Side-chain substitutions in a nanobody designed against a DUF4259 domain-containing protein

The target, a DUF4259 domain-containing protein from Planctomycetes bacterium Pan216, has the sequence: MGTWGVENFENDDALDWVLDLEKAKDESVLVEAFDQFEKGDEEDPAGAGDCALAAAEVVAALKGNPPEDCPEEVSTWIKGRPAPPTAIVEQARRVTQQILEKSETRDLWAESEYFDAWQKTIGDLLQRLE

The starting nanobody has the sequence: QVQLVESGGGLVQAGGSLRLSCAASGIIFRIYKMGWYRQAPGKERELVAGIYRRSGRTYYADSVKGRFTISRDNAKNTVYLQMNSLKPEDTAVYYCAAAERGPLGKEYWGQGTQVTVSS

Folding the sequences together gives this model.
């Protein structure tokens, strides 16, 4: 099963993306995920959303506000790194808000009984990105 | 709805090769990975190989690593399994599977294709 919870790392897209994060030397891997979502991925819009949400969680964690169950690989990557540039935080917030308001990712969750819980998860992320 | 059609199975001598194909049709934009599973008589269905549709990253069961190669053609919505150095213990019905994104996690399965490896 490729999705096992409403949290932003509880899916295979996110965990696959963490493998790319582990190899990254700097924050460009985060911007790439946001850019891919914003330009509109006609082939895989839901996957782009899942990766963008994972990247936004890393931005929140770099700000000192990680999710409760942050993957160890993410925690390791963040250690010793500076706070994210303001432009990256702004992009993360913009993308996260857009995913919450209108996205293929939203549409998939809206088909389920977990939609309200998912919306709360995304809202919590937006607060942690402030 | 997603339909999966396998082809390429058959009888082959140990040490030989086969190439399986799985063509997907229908509404596939929610599929995030495809893969091959196999089931030998009296055994549980087991993963053989998988490939992520977005990244192209692959993964394999230990028993086939180095001998089997999964690949994809996203333009044709087709996944391939190249099976080299076949052994009698590879004898099984091979199933193509596709996994849909989302909290319900729908799975789609082909009808299966028989692979028989004689000694």

The site is strongly acidic, spanning the target's helical Asp12, Asp13, Asp16 and Asp20 and its loop residues Asp41 and Asp44. It is flanked by the target's N-terminus and a partly nonpolar patch around Leu108 and Trp109. All three nanobody CDRs take part, and residues are numbered sequentially along each chain. Structures and effects on binding alike are computational predictions, with nothing measured. Each variant is compared with the parent sequence, the best design so far.

Y32R with Y52K is predicted to impair binding severely. In the parent, nanobody Tyr32 hydrogen bonds to target Asp12 and the Gly2 backbone, while nanobody Tyr52 rests against Asp12. The variant cannot be placed reliably, which suggests that added positive charge is not enough, even on an acidic surface.

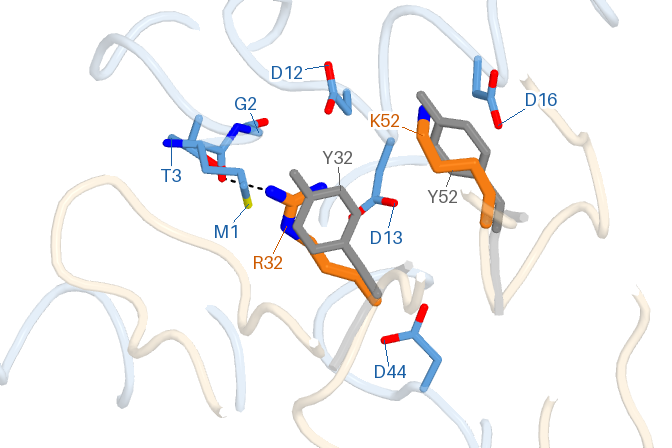
Y32R and Y52K near target Gly2, Asp12 and Asp16, with old side chains in gray, new ones in orange and target residues in blue. The close-ups each come from a single predicted structure, whose polar contacts are dashed; some don't hold up in repeat predictions, and the text doesn't count them.

Y52F with R54N is expected to hurt considerably, and leaves the binding mode uncertain. Nanobody position 52 loses only a hydroxyl. Nanobody Arg54, however, forms a salt bridge with target Asp44 and lies against Gly47 and Ala48, so its replacement by a short, neutral asparagine is the likelier cause.

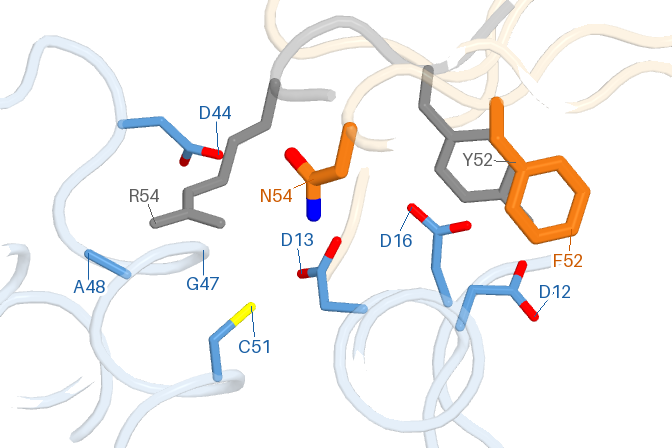
R54N and Y52F with target Asp12, Asp44, Gly47 and Ala48.

For F29H with R101T, the prediction is much weaker binding. Nanobody Phe29 only grazes target Glu104, whereas Arg101 in CDR3 pairs with target Asp13 and Asp44. Threonine has neither the reach nor the charge to link those acids, which may explain why no dependable complex emerges.

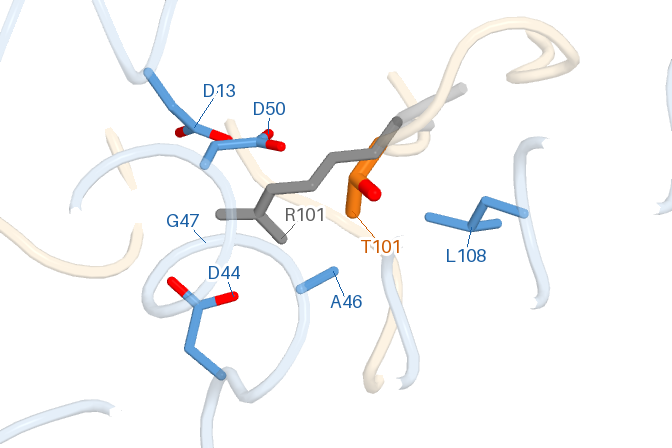
R101T, overlaid on the parent pose, with target Asp13, Asp44 and Asp50.

Combining F29L and S55W is predicted to impair binding heavily. Alongside the change at peripheral Phe29, the nanobody loses the Ser55 hydroxyl that hydrogen bonds to target Asp16. A bulky indole may crowd this spot, although the variant's placement is too uncertain to show it.

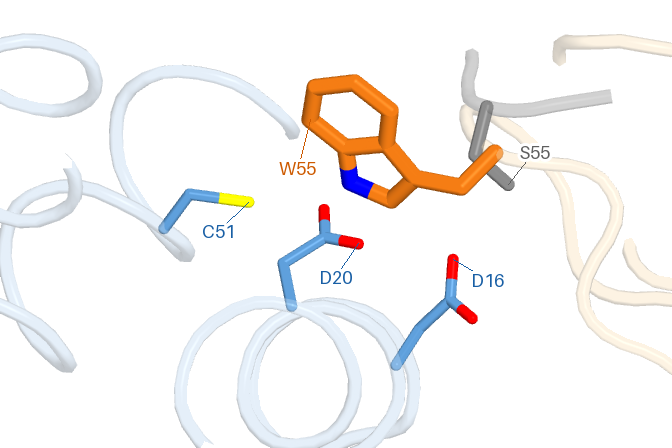
S55W with target Asp16, Asp20 and Cys51.

R54V with G102L is expected to hurt badly, with no trustworthy pose. Valine cannot keep the nanobody's salt bridge to target Asp44. Leucine adds bulk to CDR3 where glycine just brushes target Thr3, and it may also restrict the loop's backbone. Either could be responsible.

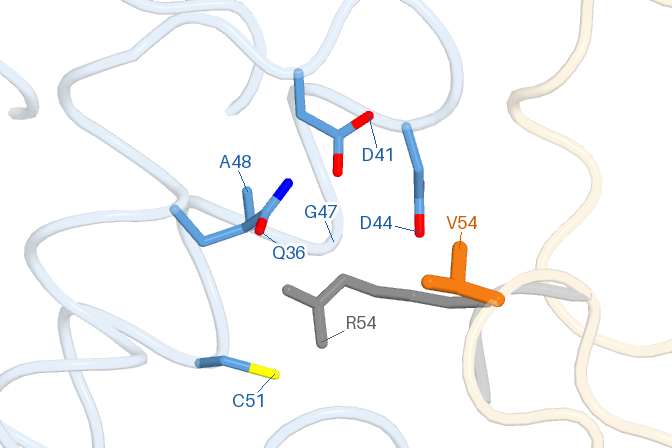
R54V, overlaid on the parent pose, with target Asp44, Gly47 and Ala48.

Y52F with R57H is predicted to improve binding, and the variant becomes the parent sequence. Nanobody Phe52 keeps the contact with target Asp12 and adds one with Asp16. Nanobody Arg57 formed salt bridges with target Asp16 and Asp20 but sat near the like charge of Lys23. Histidine hydrogen bonds to both acids and still touches Leu19, plausibly without that repulsion. The credit cannot be divided, but the tolerance of Phe52 here points further toward R54N as the earlier liability.

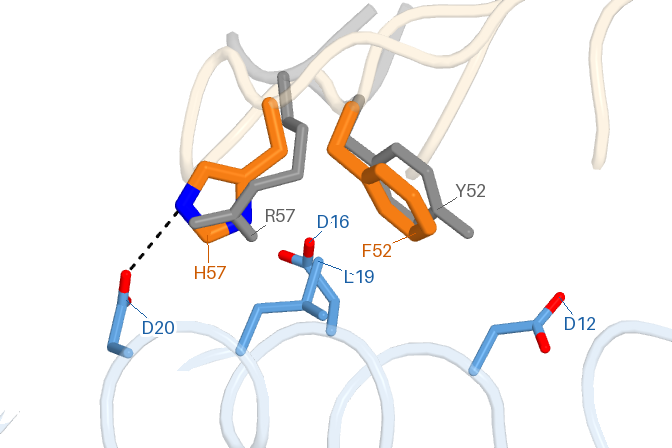
R57H and Y52F with target Asp12, Asp16, Leu19 and Asp20.

R101Y with P103W is expected to hurt substantially. The nanobody gives up the Arg101 salt bridges to target Asp13 and Asp44, along with the proline that sits against target Trp109 and Ser112. No reliable pose remains, so large aromatic rings apparently do not make up for the lost charge and loop shape.

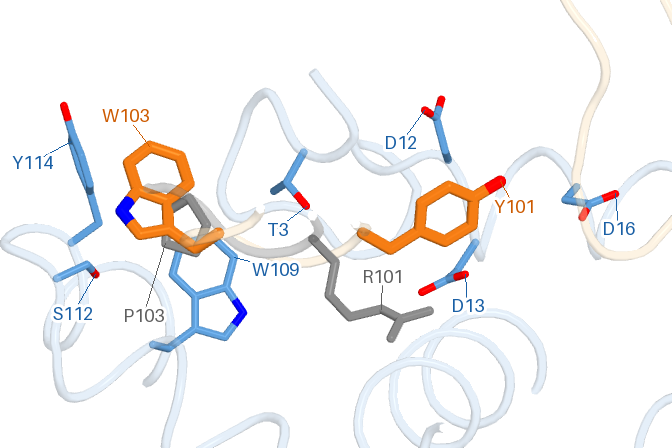
P103W and R101Y with target Asp13, Trp109 and Ser112.

With K33S and F52R, predicted binding falls sharply and the complex is poorly defined. Nanobody Lys33 supplied a salt bridge to target Asp12, and Phe52 covered Asp12 and Asp16. An arginine at position 52 does not seem to replace this arrangement of a charge beside a ring.

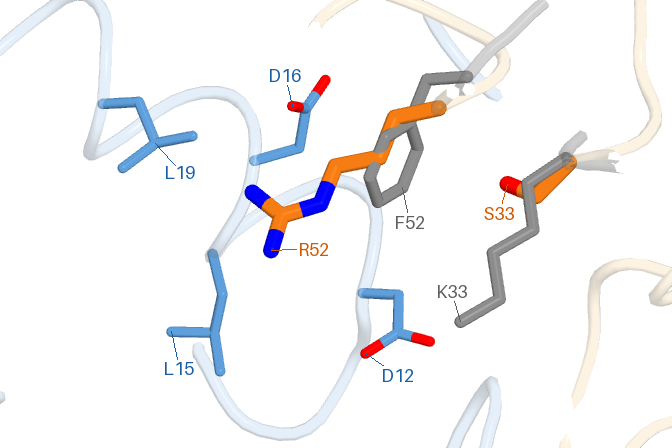
F52R and K33S, overlaid on the parent pose, with target Asp12 and Asp16.

R54G with P103V is predicted to impair binding greatly. In this parent, nanobody Arg54 reaches target Asp41 as well as Asp44, and also hydrogen bonds to the Asp44 backbone. Glycine can supply none of these side-chain interactions, and valine may loosen CDR3 beside target Trp109. The variant has no convincing placement.

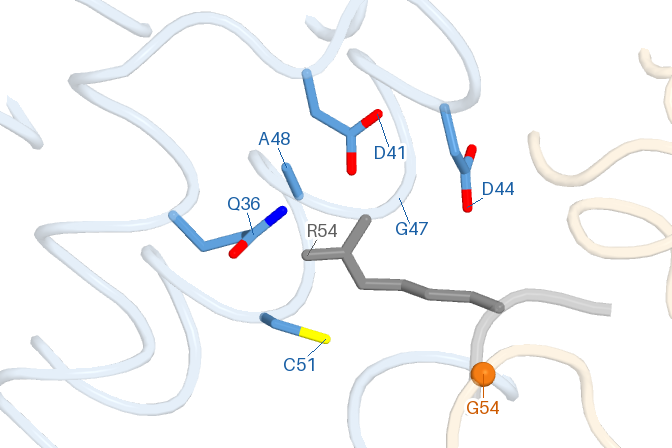
R54G with target Asp41, Asp44, Gly47 and Ala48.

Y32D with R101I is expected to hurt severely, again without a settled pose. Aspartate at nanobody position 32 would face target Asp12, and isoleucine at 101 removes the charge that paired with target Asp13 and Asp44. Both plausibly worsen the electrostatic match.

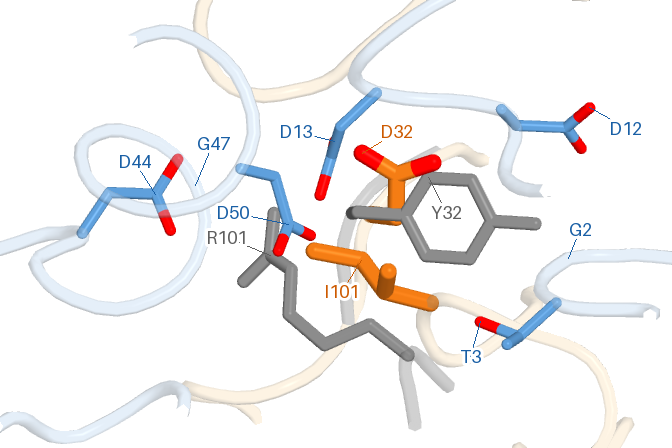
R101I and Y32D, overlaid on the parent pose, with target Asp12, Asp13 and Asp44.

For R54T with P103Y, a large loss of binding is predicted. Threonine is polar but probably too short to reach target Asp41 and Asp44, and tyrosine replaces the compact ring that met target Trp109. With the variant's position in doubt, their effects cannot be separated.

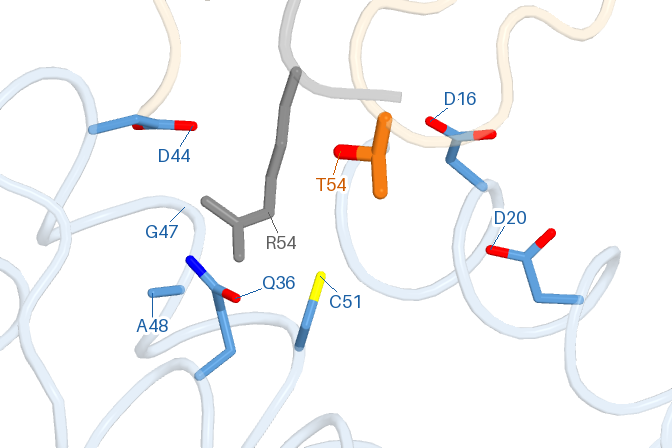
R54T with target Asp44, Gly47 and Ala48.

Y32T with A99Q is predicted to improve binding greatly, and both are carried forward. Nanobody Thr32 only skims target Asp12 and Asp13, giving up the tyrosine's hydrogen bonds. Nanobody Gln99, where alanine made no consistent contact, now hydrogen bonds to the backbone of target Met1 and Gly2. Elsewhere, nanobody Lys33 settles against target Asp12, Arg101 gains a salt bridge to target Asp50, and the Gly102 backbone bonds to target Thr3. The smaller residue at 32 may make room for glutamine, though neither substitution is tested alone.

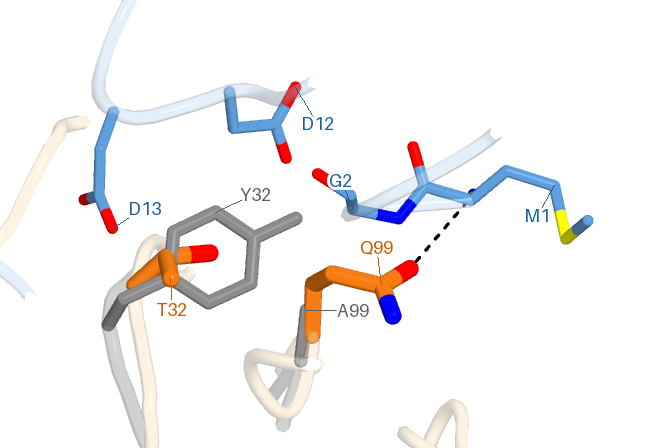
Y32T and A99Q with target Met1, Gly2, Asp12 and Asp13.

F29E with G102D is expected to hurt markedly. Nanobody Phe29 lay lightly against target Glu43 and Asp44, and glutamate makes no lasting contact. Nanobody Asp102 loses the backbone hydrogen bond to target Thr3 and only grazes Trp4 and Leu108. Nanobody Arg101 also leaves target Leu108, and nanobody Glu107 loses a hydrogen bond to the target's Met1 backbone. The added acids may be repelled, or CDR3 may need glycine's flexibility.

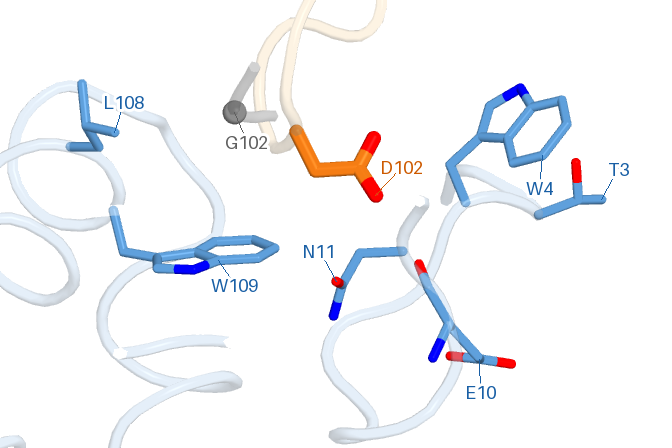
G102D with target Thr3, Trp4 and Leu108.

R54N with Q99E is predicted to impair binding strongly. Nanobody Asn54 makes only glancing contact around target Asp44, and the salt bridges to Asp41 and Asp44 are gone. Nanobody Glu99 keeps the hydrogen bond to target Met1 but loses that to Gly2, and brings a negative charge close to Asp12. The nanobody's Glu107 bond to Met1 also disappears. Both substitutions appear to suit the acidic surface poorly.

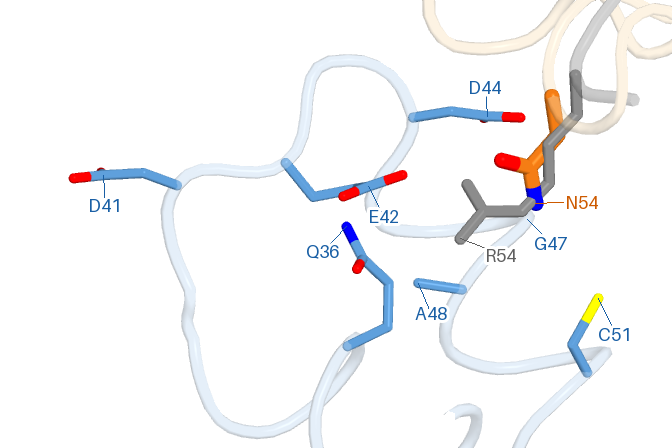
R54N with target Asp41, Asp44, Gly47 and Ala48.

R30D with R54D is expected to hurt a great deal, and no credible complex is obtained. Nanobody Arg30 touches only target Leu108 in this parent, while Arg54 still engages target Asp41 and Asp44. Reversing both charges probably turns attraction into repulsion, most directly at position 54.

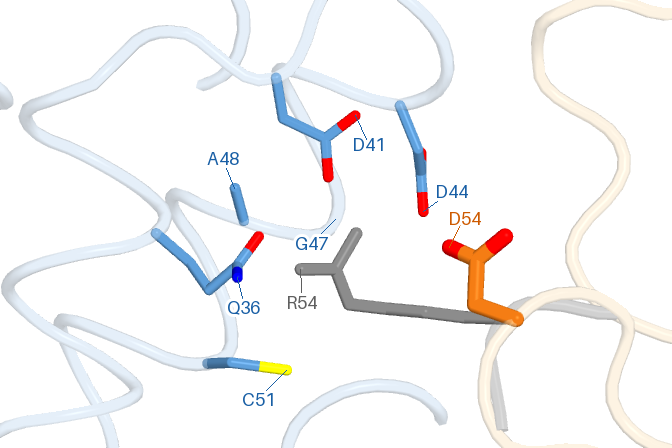
R54D, overlaid on the parent pose, with target Asp41 and Asp44.

R30H with K33R is expected to help, and both substitutions are kept. Nanobody His30 lies against target Glu104 as well as Leu108, and Arg33 preserves the salt bridge to target Asp12. Nanobody Thr32 now hydrogen bonds to Asp12 and the Ser55 backbone to target Asp16, while Gln99 loses its close contact with target Gly2. The gain may reflect a closer fit around these acids, but belongs to the pair.

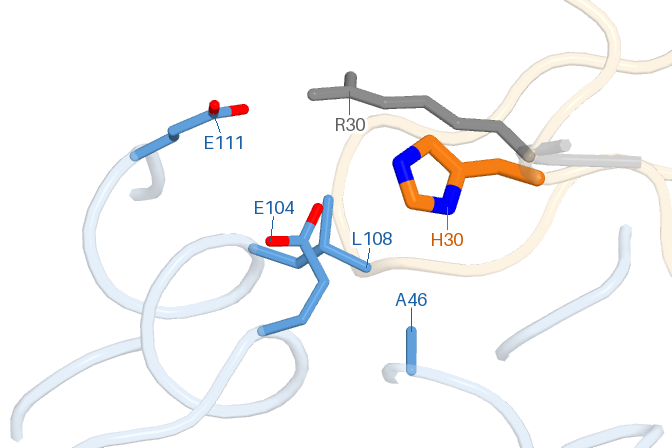
R30H with target Glu104, Leu108 and Glu111.

This variant is the best overall. It carries R30H, Y32T, K33R, Y52F, R57H and A99Q, has a confidently modelled interface, and is predicted to bind far better than the starting nanobody. Its sequence is: QVQLVESGGGLVQAGGSLRLSCAASGIIFHITRMGWYRQAPGKERELVAGIFRRSGHTYYADSVKGRFTISRDNAKNTVYLQMNSLKPEDTAVYYCAAQERGPLGKEYWGQGTQVTVSS

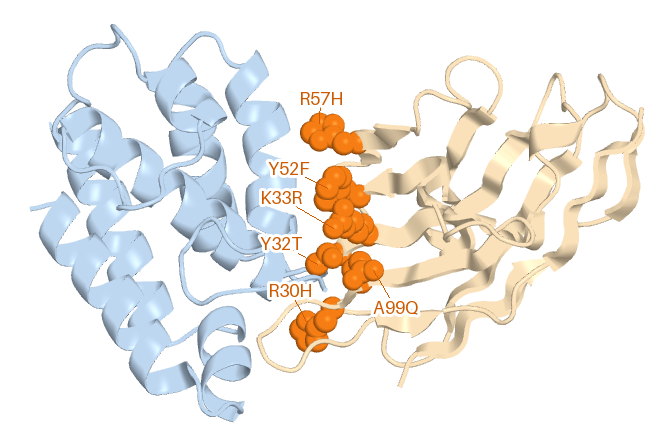
The final complex, with the target in pale blue, the nanobody in pale orange and side chains that differ from the start as orange spheres.

The predictions favor long, positive side chains where the target's acids cluster: nanobody Arg54 for target Asp41 and Asp44, Arg101 for target Asp13, Asp44 and Asp50, and Arg33 for target Asp12. Every variant lacking Arg54 or Arg101 is predicted to bind far worse, although each also carries a second substitution. Around target Asp12, Asp16 and Asp20, the favored partners are compact hydrogen-bonding residues, nanobody Thr32, Ser55 and His57, with an aromatic ring at 52. A neutral amide at nanobody position 99 suits the target's N-terminal backbone, while nanobody His30, Pro103 and Leu104 cover the target's patch from Glu104 to Ser112.

The predictions disfavor new acidic residues facing this site and any short or uncharged replacement at nanobody positions 54 and 101. More tentatively, they argue against positive charge at 52, bulk at 55 and changes to the Gly102–Pro103 segment of CDR3.